Researcher: The surface this nanobody covers is a patch of helices and loops, with a neighbouring strand, on a bacterial HTH merR-type domain-containing protein.

The target is: MKLDDLAAATGATVRQIRFLIGEGFVPPPEGGRTYARYGDAHVKAIRRFQRLKDLGFPNAAIRLLLDAREGVPVPVVEGVTLVIAPELLGSDAAVDQIVERTEARLRSALSSGAPKPRRRAAAGGAG

The starting binder is: QWQLVESGGGLVQAGGSLRLSCTASGFTFSIYNMGWYRQTAGNEREWVALINMVSLIVYADSVKGRFTISRDNAKNTVYLQMNSLKPEDTAVYYCTAKKYDSRTNKGVEYWGQGTPVTVSS

Predicted structure:
């Protein structure tokens, strides 16, 4: 797609897109100056940057996250911290599945005396 | 109107610790991204730490492992625990509260007045 199509697909302005490419947050176009072309990778990179900005990260923090091998801590309560891989932040991760499995793992780990699986009551669980 | 009040700064010897606090009022604290910046004489403000509205945390490389940011939404307060302090940590520390909308590329940005920290060698 062309630059104007990329702007329409992401909601970013052409100026914003050029800034992001110049600063290294988004890859350069394919095809050189005369035949500049953009694809799904450019759409994803711009949308990820936008989501990271909505999460409150300044540009300096976004650079660290894009280059990071370290997880991002999220304190839950005293003594419990989740660590999220940086590549999941701002991505199209399967959030509902991750949340569901995380809840189950925490419940199992923190429940003393849960040695056996049990079936939830068919009348419904308290929430 | 809105207010951000920092406290806890002062003079400390290298290797020591300080805990900064920043108490907010006049806006809904729980939906703002909270952070700390610092400024040394003759330099621009540099980002130090962030804890966003959903408690994701990021640190600048220069403070990782020594500084810990936290927030208490019930007290409208963000904290910066600074351990193993070095003379290069000497700066004025500023609390920030930010909210950003990528659709408009605009945001709200509140800054405290700053609290000075001096680390003597």

Modeller: Every structure and binding outcome here comes from computation, not measurement. Numbering runs sequentially along each chain, not by an antibody scheme. Each trial is compared with the baseline, the best design so far.

Researcher: The binder's Lys98, in CDR3, has no steady target contact. Is binding impaired by glutamine in its place?

Modeller: Yes, severely, in the prediction, so lysine stays. No reliable pose emerges, and the contacts don't explain why.

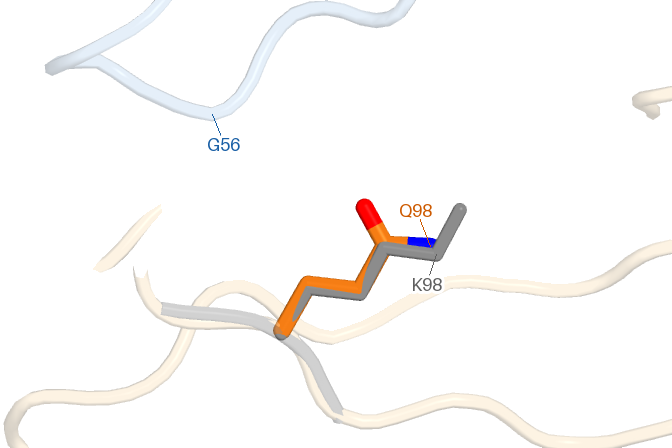
Glutamine (orange) in place of binder Lys98 (gray), overlaid on the earlier pose, with target Gly56 (blue). Throughout, dashed lines are the polar contacts of just the one model drawn; the discussion ignores those that don't recur across predictions.

Researcher: In CDR2, Leu56 rests against target Leu55, Phe57, Val72, Val74 and Leu89. Binder Ile57 touches target Pro75 and shares a backbone hydrogen bond with Pro73. Is binding preserved with tryptophan in place of Leu56 and proline in place of Ile57?

Modeller: No, predicted binding is reduced, and neither is kept. The pose is uncertain. Tryptophan may be too bulky, and proline lacks a backbone NH to donate, but their effects can't be separated.

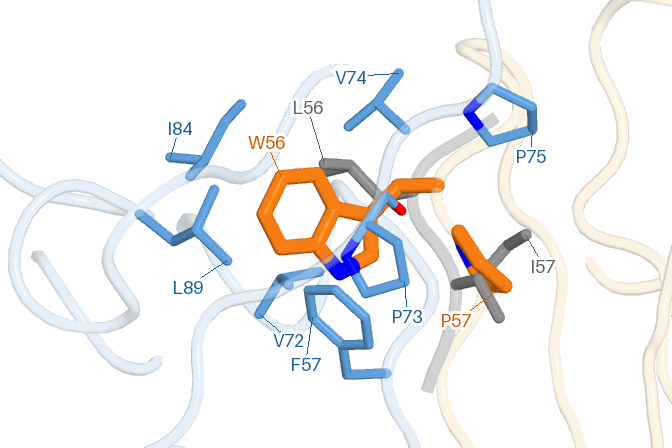
Tryptophan and proline in place of binder Leu56 and Ile57, overlaid with target Phe57, Pro73, Val74 and Pro75.

Researcher: Also in CDR2, Leu50 contacts target Gly56 and Phe57, and binder Ser55 contacts target Pro75. How would the binder fare with glutamine in place of Leu50 and glycine in place of Ser55?

Modeller: Likely better than the baseline, and both carry forward. Binder Gln50 hydrogen-bonds to the target's Gly56 backbone and lies against its Pro58, while Gly55 only grazes target residues 73 to 75. Binder Val58 gains contact with target Leu65, and binder Asn105 a hydrogen bond to target Gln16. An amide plausibly suits exposed backbone better than leucine does, though neither mutation can take sole credit.

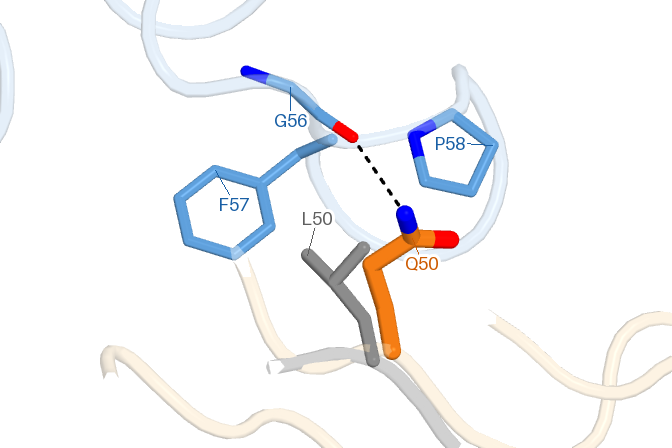
Glutamine in place of binder Leu50, with target Gly56, Phe57 and Pro58.

Researcher: Binder Leu56 still occupies its hydrophobic patch. Ser102, in CDR3, touches the target's Gln50 and has both backbone and side-chain hydrogen bonds with its Asp54. Is binding preserved with phenylalanine in place of Leu56 and asparagine in place of Ser102?

Modeller: No, it's predicted to fall sharply, so both are dropped. No dependable pose remains. Either larger side chain could crowd its site.

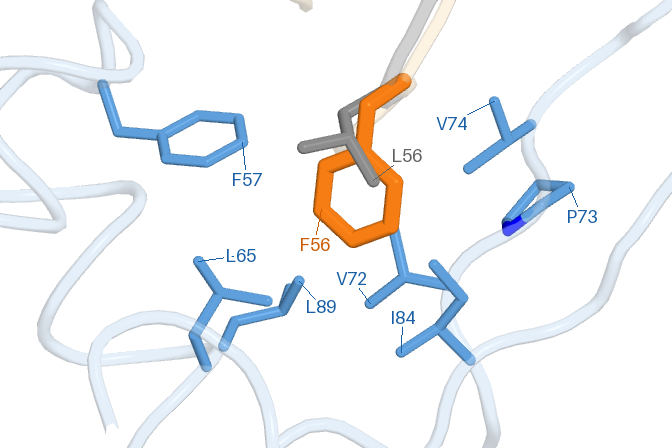
Phenylalanine in place of binder Leu56, overlaid with target Phe57, Val72, Val74 and Leu89.

Researcher: Val58, in CDR2, nestles against target Phe57, Ala61 and Leu65. How would the binder fare with tyrosine in its place?

Modeller: Likely far worse, so valine stays. The binder can't be placed with confidence, perhaps because the ring overfills a shallow hydrophobic spot.

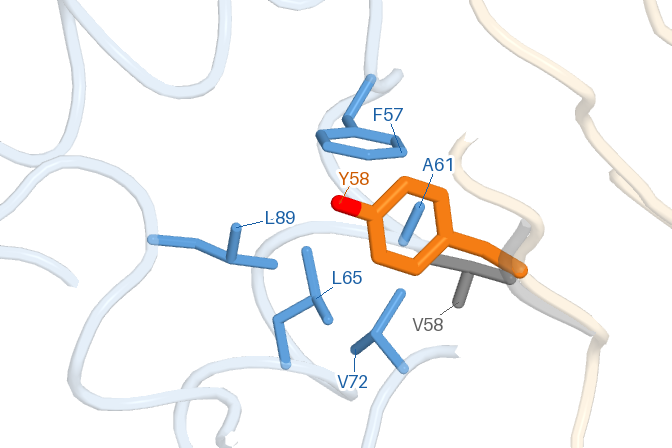
Tyrosine in place of binder Val58, overlaid with target Phe57, Ala61 and Leu65.

Researcher: Is binding impaired by lysine in place of binder Leu56, whose partners include target Phe57, Val74 and Leu89?

Modeller: Yes, it's predicted to be greatly impaired, and leucine remains. There's no trustworthy pose, but burying a charge among nonpolar groups is probably costly.

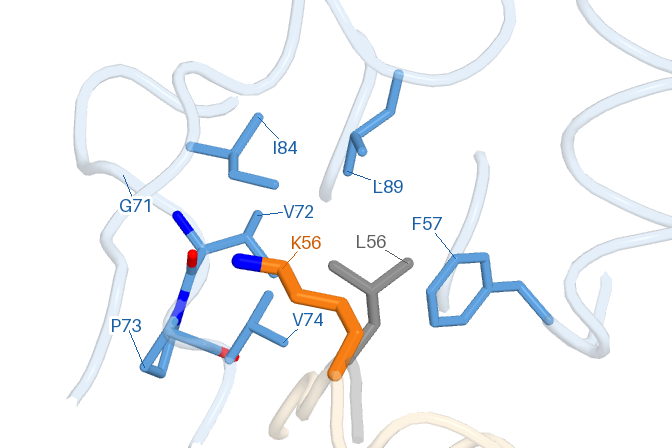
Lysine in place of binder Leu56, overlaid with target Phe57, Val72, Val74 and Leu89.

Researcher: Asp101, in CDR3, sits near another negative charge, target Asp54. Is binding preserved with arginine in place of Asp101?

Modeller: No, modelled binding is much reduced, so aspartate stays. Opposite charges ought to attract, yet no convincing complex appears. Aspartate may help shape the loop.

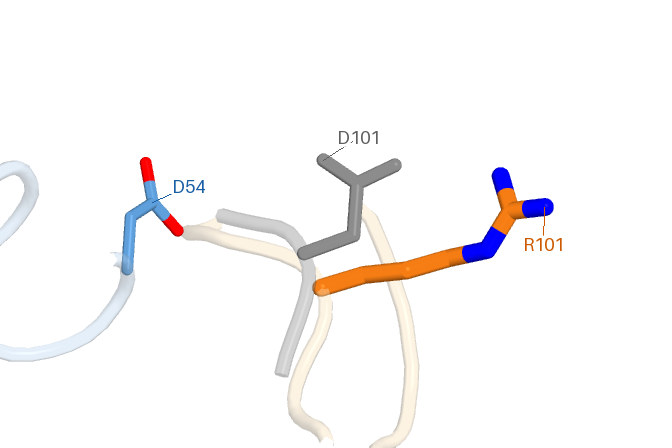
Arginine in place of binder Asp101, overlaid with target Asp54.

Researcher: In this baseline, binder Lys98 just brushes target Pro58. How would glutamine in place of Lys98 fare now?

Modeller: Likely far better, and it joins the baseline. Gln98 hydrogen-bonds to the target's Gly56 backbone, although binder Leu56 loses contact with target Leu55, and binder Ile57 with target Pro75. The same mutation fares far worse in the starting design, so its effect depends on binder Gln50, Gly55 or both. Perhaps they seat the binder so that the amide reaches its partner.

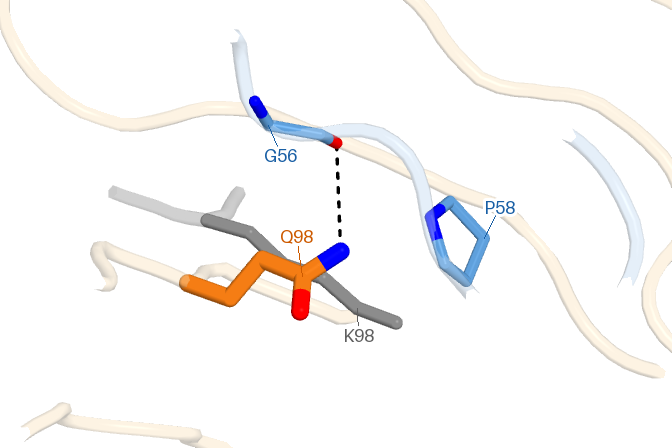
Glutamine in place of binder Lys98, with target Gly56 and Pro58.

Researcher: Binder Val58 still meets target Phe57, Ala61 and Leu65. On this new baseline, is binding impaired by tyrosine in its place?

Modeller: Yes, the predicted loss is again large, and valine is retained. The pose is unresolved, consistent with the same shortage of room.

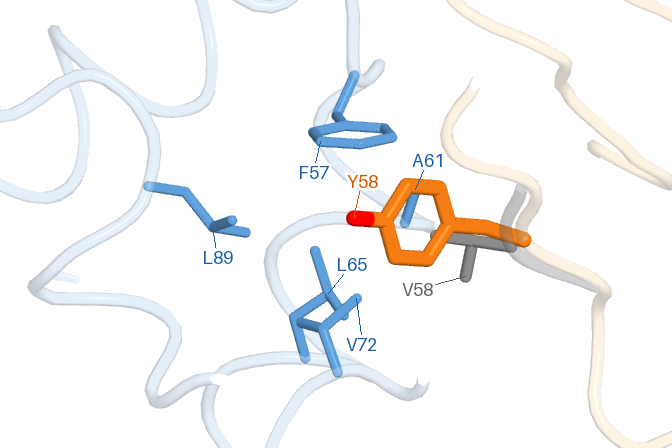
Tyrosine in place of binder Val58, overlaid with target Phe57, Ala61, Leu65 and Val72.

Researcher: Asn105, in CDR3, hydrogen-bonds to target Gln16. Is binding preserved with histidine in place of Asn105?

Modeller: Yes, essentially preserved in the prediction, and the baseline keeps asparagine. Histidine holds that bond, adds one to the target's Gly11 backbone and touches its Thr13. Extra contacts need not bring a net gain, possibly because they replace bonds to water.

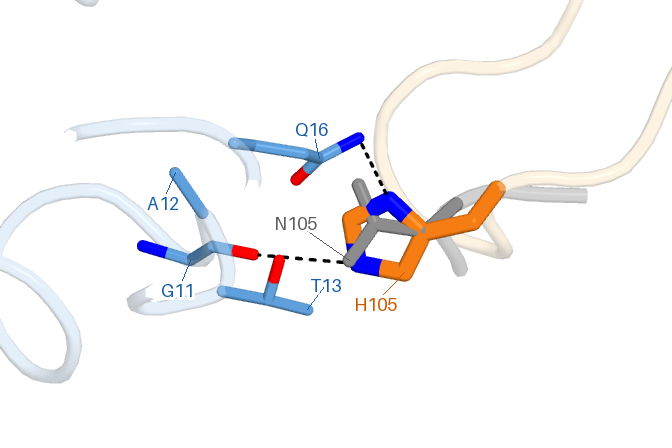
Histidine in place of binder Asn105, with target Gly11, Thr13 and Gln16.

Researcher: Were the binder to carry tryptophan in place of Val58, beside target Phe57, Ala61 and Leu65, how would it fare?

Modeller: Likely far worse, so the baseline stands. As with tyrosine, there's no settled pose, suggesting that large rings don't fit.

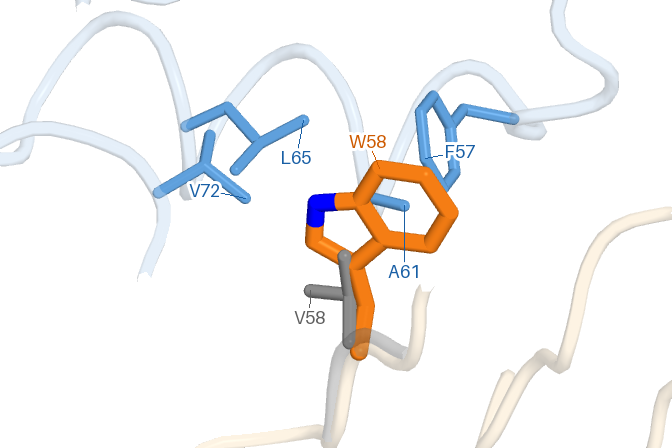
Tryptophan in place of binder Val58, overlaid with target Phe57, Ala61 and Leu65.

Researcher: Is binding impaired by proline in place of binder Asp101, the charge beside target Asp54?

Modeller: Yes, heavily, by prediction, and the mutation is dropped. No clear pose results. Proline and arginine both remove the apparent repulsion, so aspartate may support a CDR3 conformation that matters more.

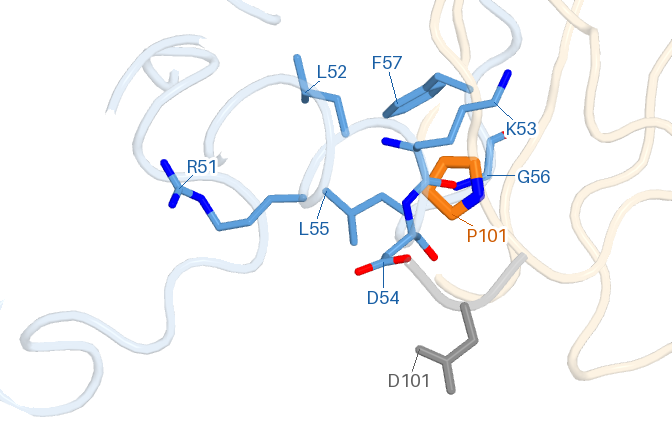
Proline in place of binder Asp101, overlaid with target Lys53, Asp54 and Leu55.

Researcher: Is binding preserved with histidine in place of binder Ser102, which touches target Gln50 and hydrogen-bonds to Asp54?

Modeller: No, computed binding drops steeply, so serine stays. Histidine keeps those interactions and also presses against target Asp54, so the contacts don't explain the loss.

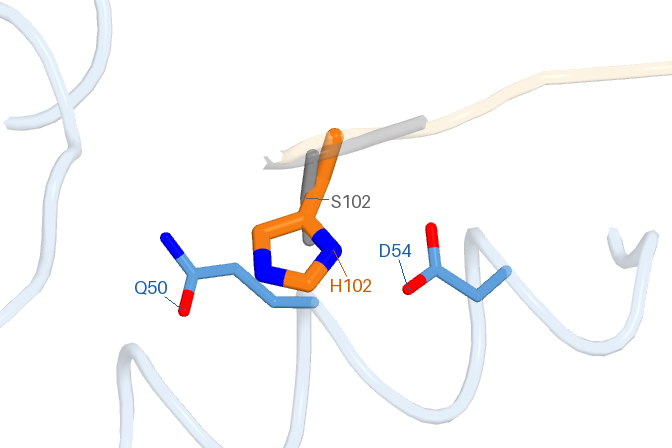
Histidine in place of binder Ser102, with target Gln50 and Asp54.

Researcher: How would the binder fare with arginine in place of that same Ser102, the partner of target Gln50 and Asp54?

Modeller: Likely far worse, and serine remains. Arginine only skims target Asp54, the hydrogen bonds vanish, and binder Asp101 no longer lies near that residue. Together with histidine, this suggests the loop needs a small residue here to sit comfortably.

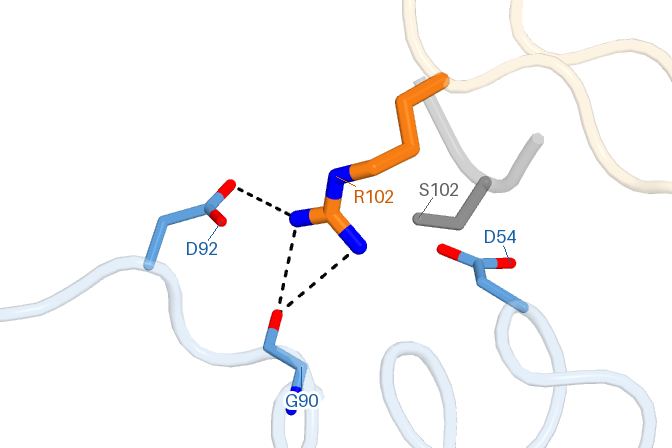
Arginine in place of binder Ser102, with the old binder overlaid on the new pose and target Asp54, Gly90 and Asp92 drawn.

Researcher: Asn33, in CDR1, lies against target Gly56. Is binding impaired by serine in place of Asn33?

Modeller: Not at all; it's predicted to be enhanced, and serine carries forward. Ser33 keeps the contact and hydrogen-bonds to that glycine's backbone, while binder Gln50 gives up its own bond there. Binder Asn52 and Met53 gain contacts with target Phe57 and Leu55, respectively. The shorter side chain may let the surfaces settle closer.

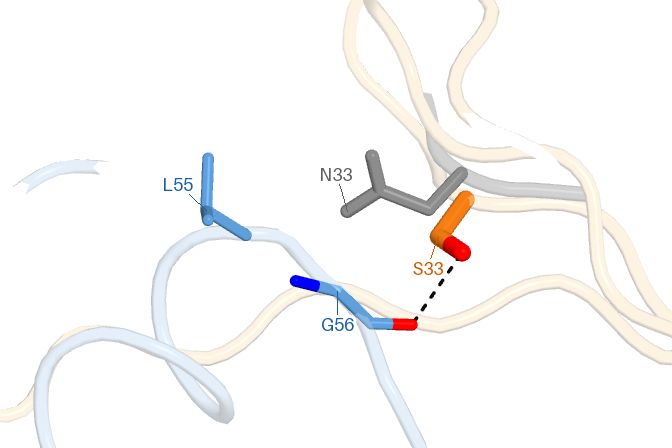
Serine in place of binder Asn33, with target Leu55 and Gly56.

Researcher: Is binding preserved with glutamate in place of binder Ser33, now bonded to target Gly56?

Modeller: No, it's expected to be far weaker, so serine stays. No firm pose emerges. Glutamate is probably too long, and its carboxylate cannot donate a hydrogen bond to a backbone carbonyl.

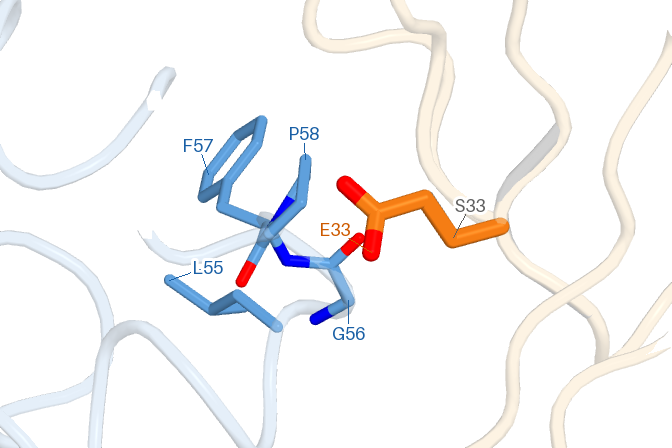
Glutamate in place of binder Ser33, overlaid with target Leu55, Gly56, Phe57 and Pro58.

Researcher: Which design ranks best overall?

Modeller: The one carrying Ser33, Gln50, Gly55 and Gln98. It's predicted to bind far better than the start, with a confidently modelled interface.

Its sequence is: QWQLVESGGGLVQAGGSLRLSCTASGFTFSIYSMGWYRQTAGNEREWVAQINMVGLIVYADSVKGRFTISRDNAKNTVYLQMNSLKPEDTAVYYCTAQKYDSRTNKGVEYWGQGTPVTVSS

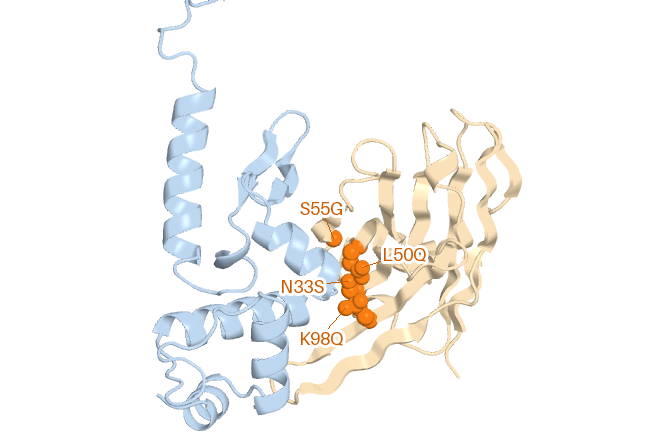
The whole final complex, with the target pale blue, the binder pale orange and side chains that differ from the start as orange spheres.

Researcher: What does this target want from a binder?

Modeller: The predictions favor neutral hydrogen-bonding side chains around the target's Leu55 to Pro58 stretch. Binder Ser33 and Asn52 bond to its backbone, and binder Gln50 lies alongside. Gln98 is favored only with the mutations at binder positions 50 and 55 present, and it shows no steady contact in the final complex.

They also favor fitted hydrophobic contacts: framework Trp47 against target Pro58, Ala60, Ala61 and Leu64, and the binder's aliphatic Leu56 and Val58 around target Phe57. In CDR3, they favor a small Ser102 bonded to target Asp54, with binder Asp101 retained despite its charge. Binder Tyr100 and Asn105 bond to target Gln16, and histidine is tolerated at 105.

On the binder, the predictions argue against large rings at 58, lysine at 56, glutamate at 33, arginine or proline at 101, and bulky residues at 102.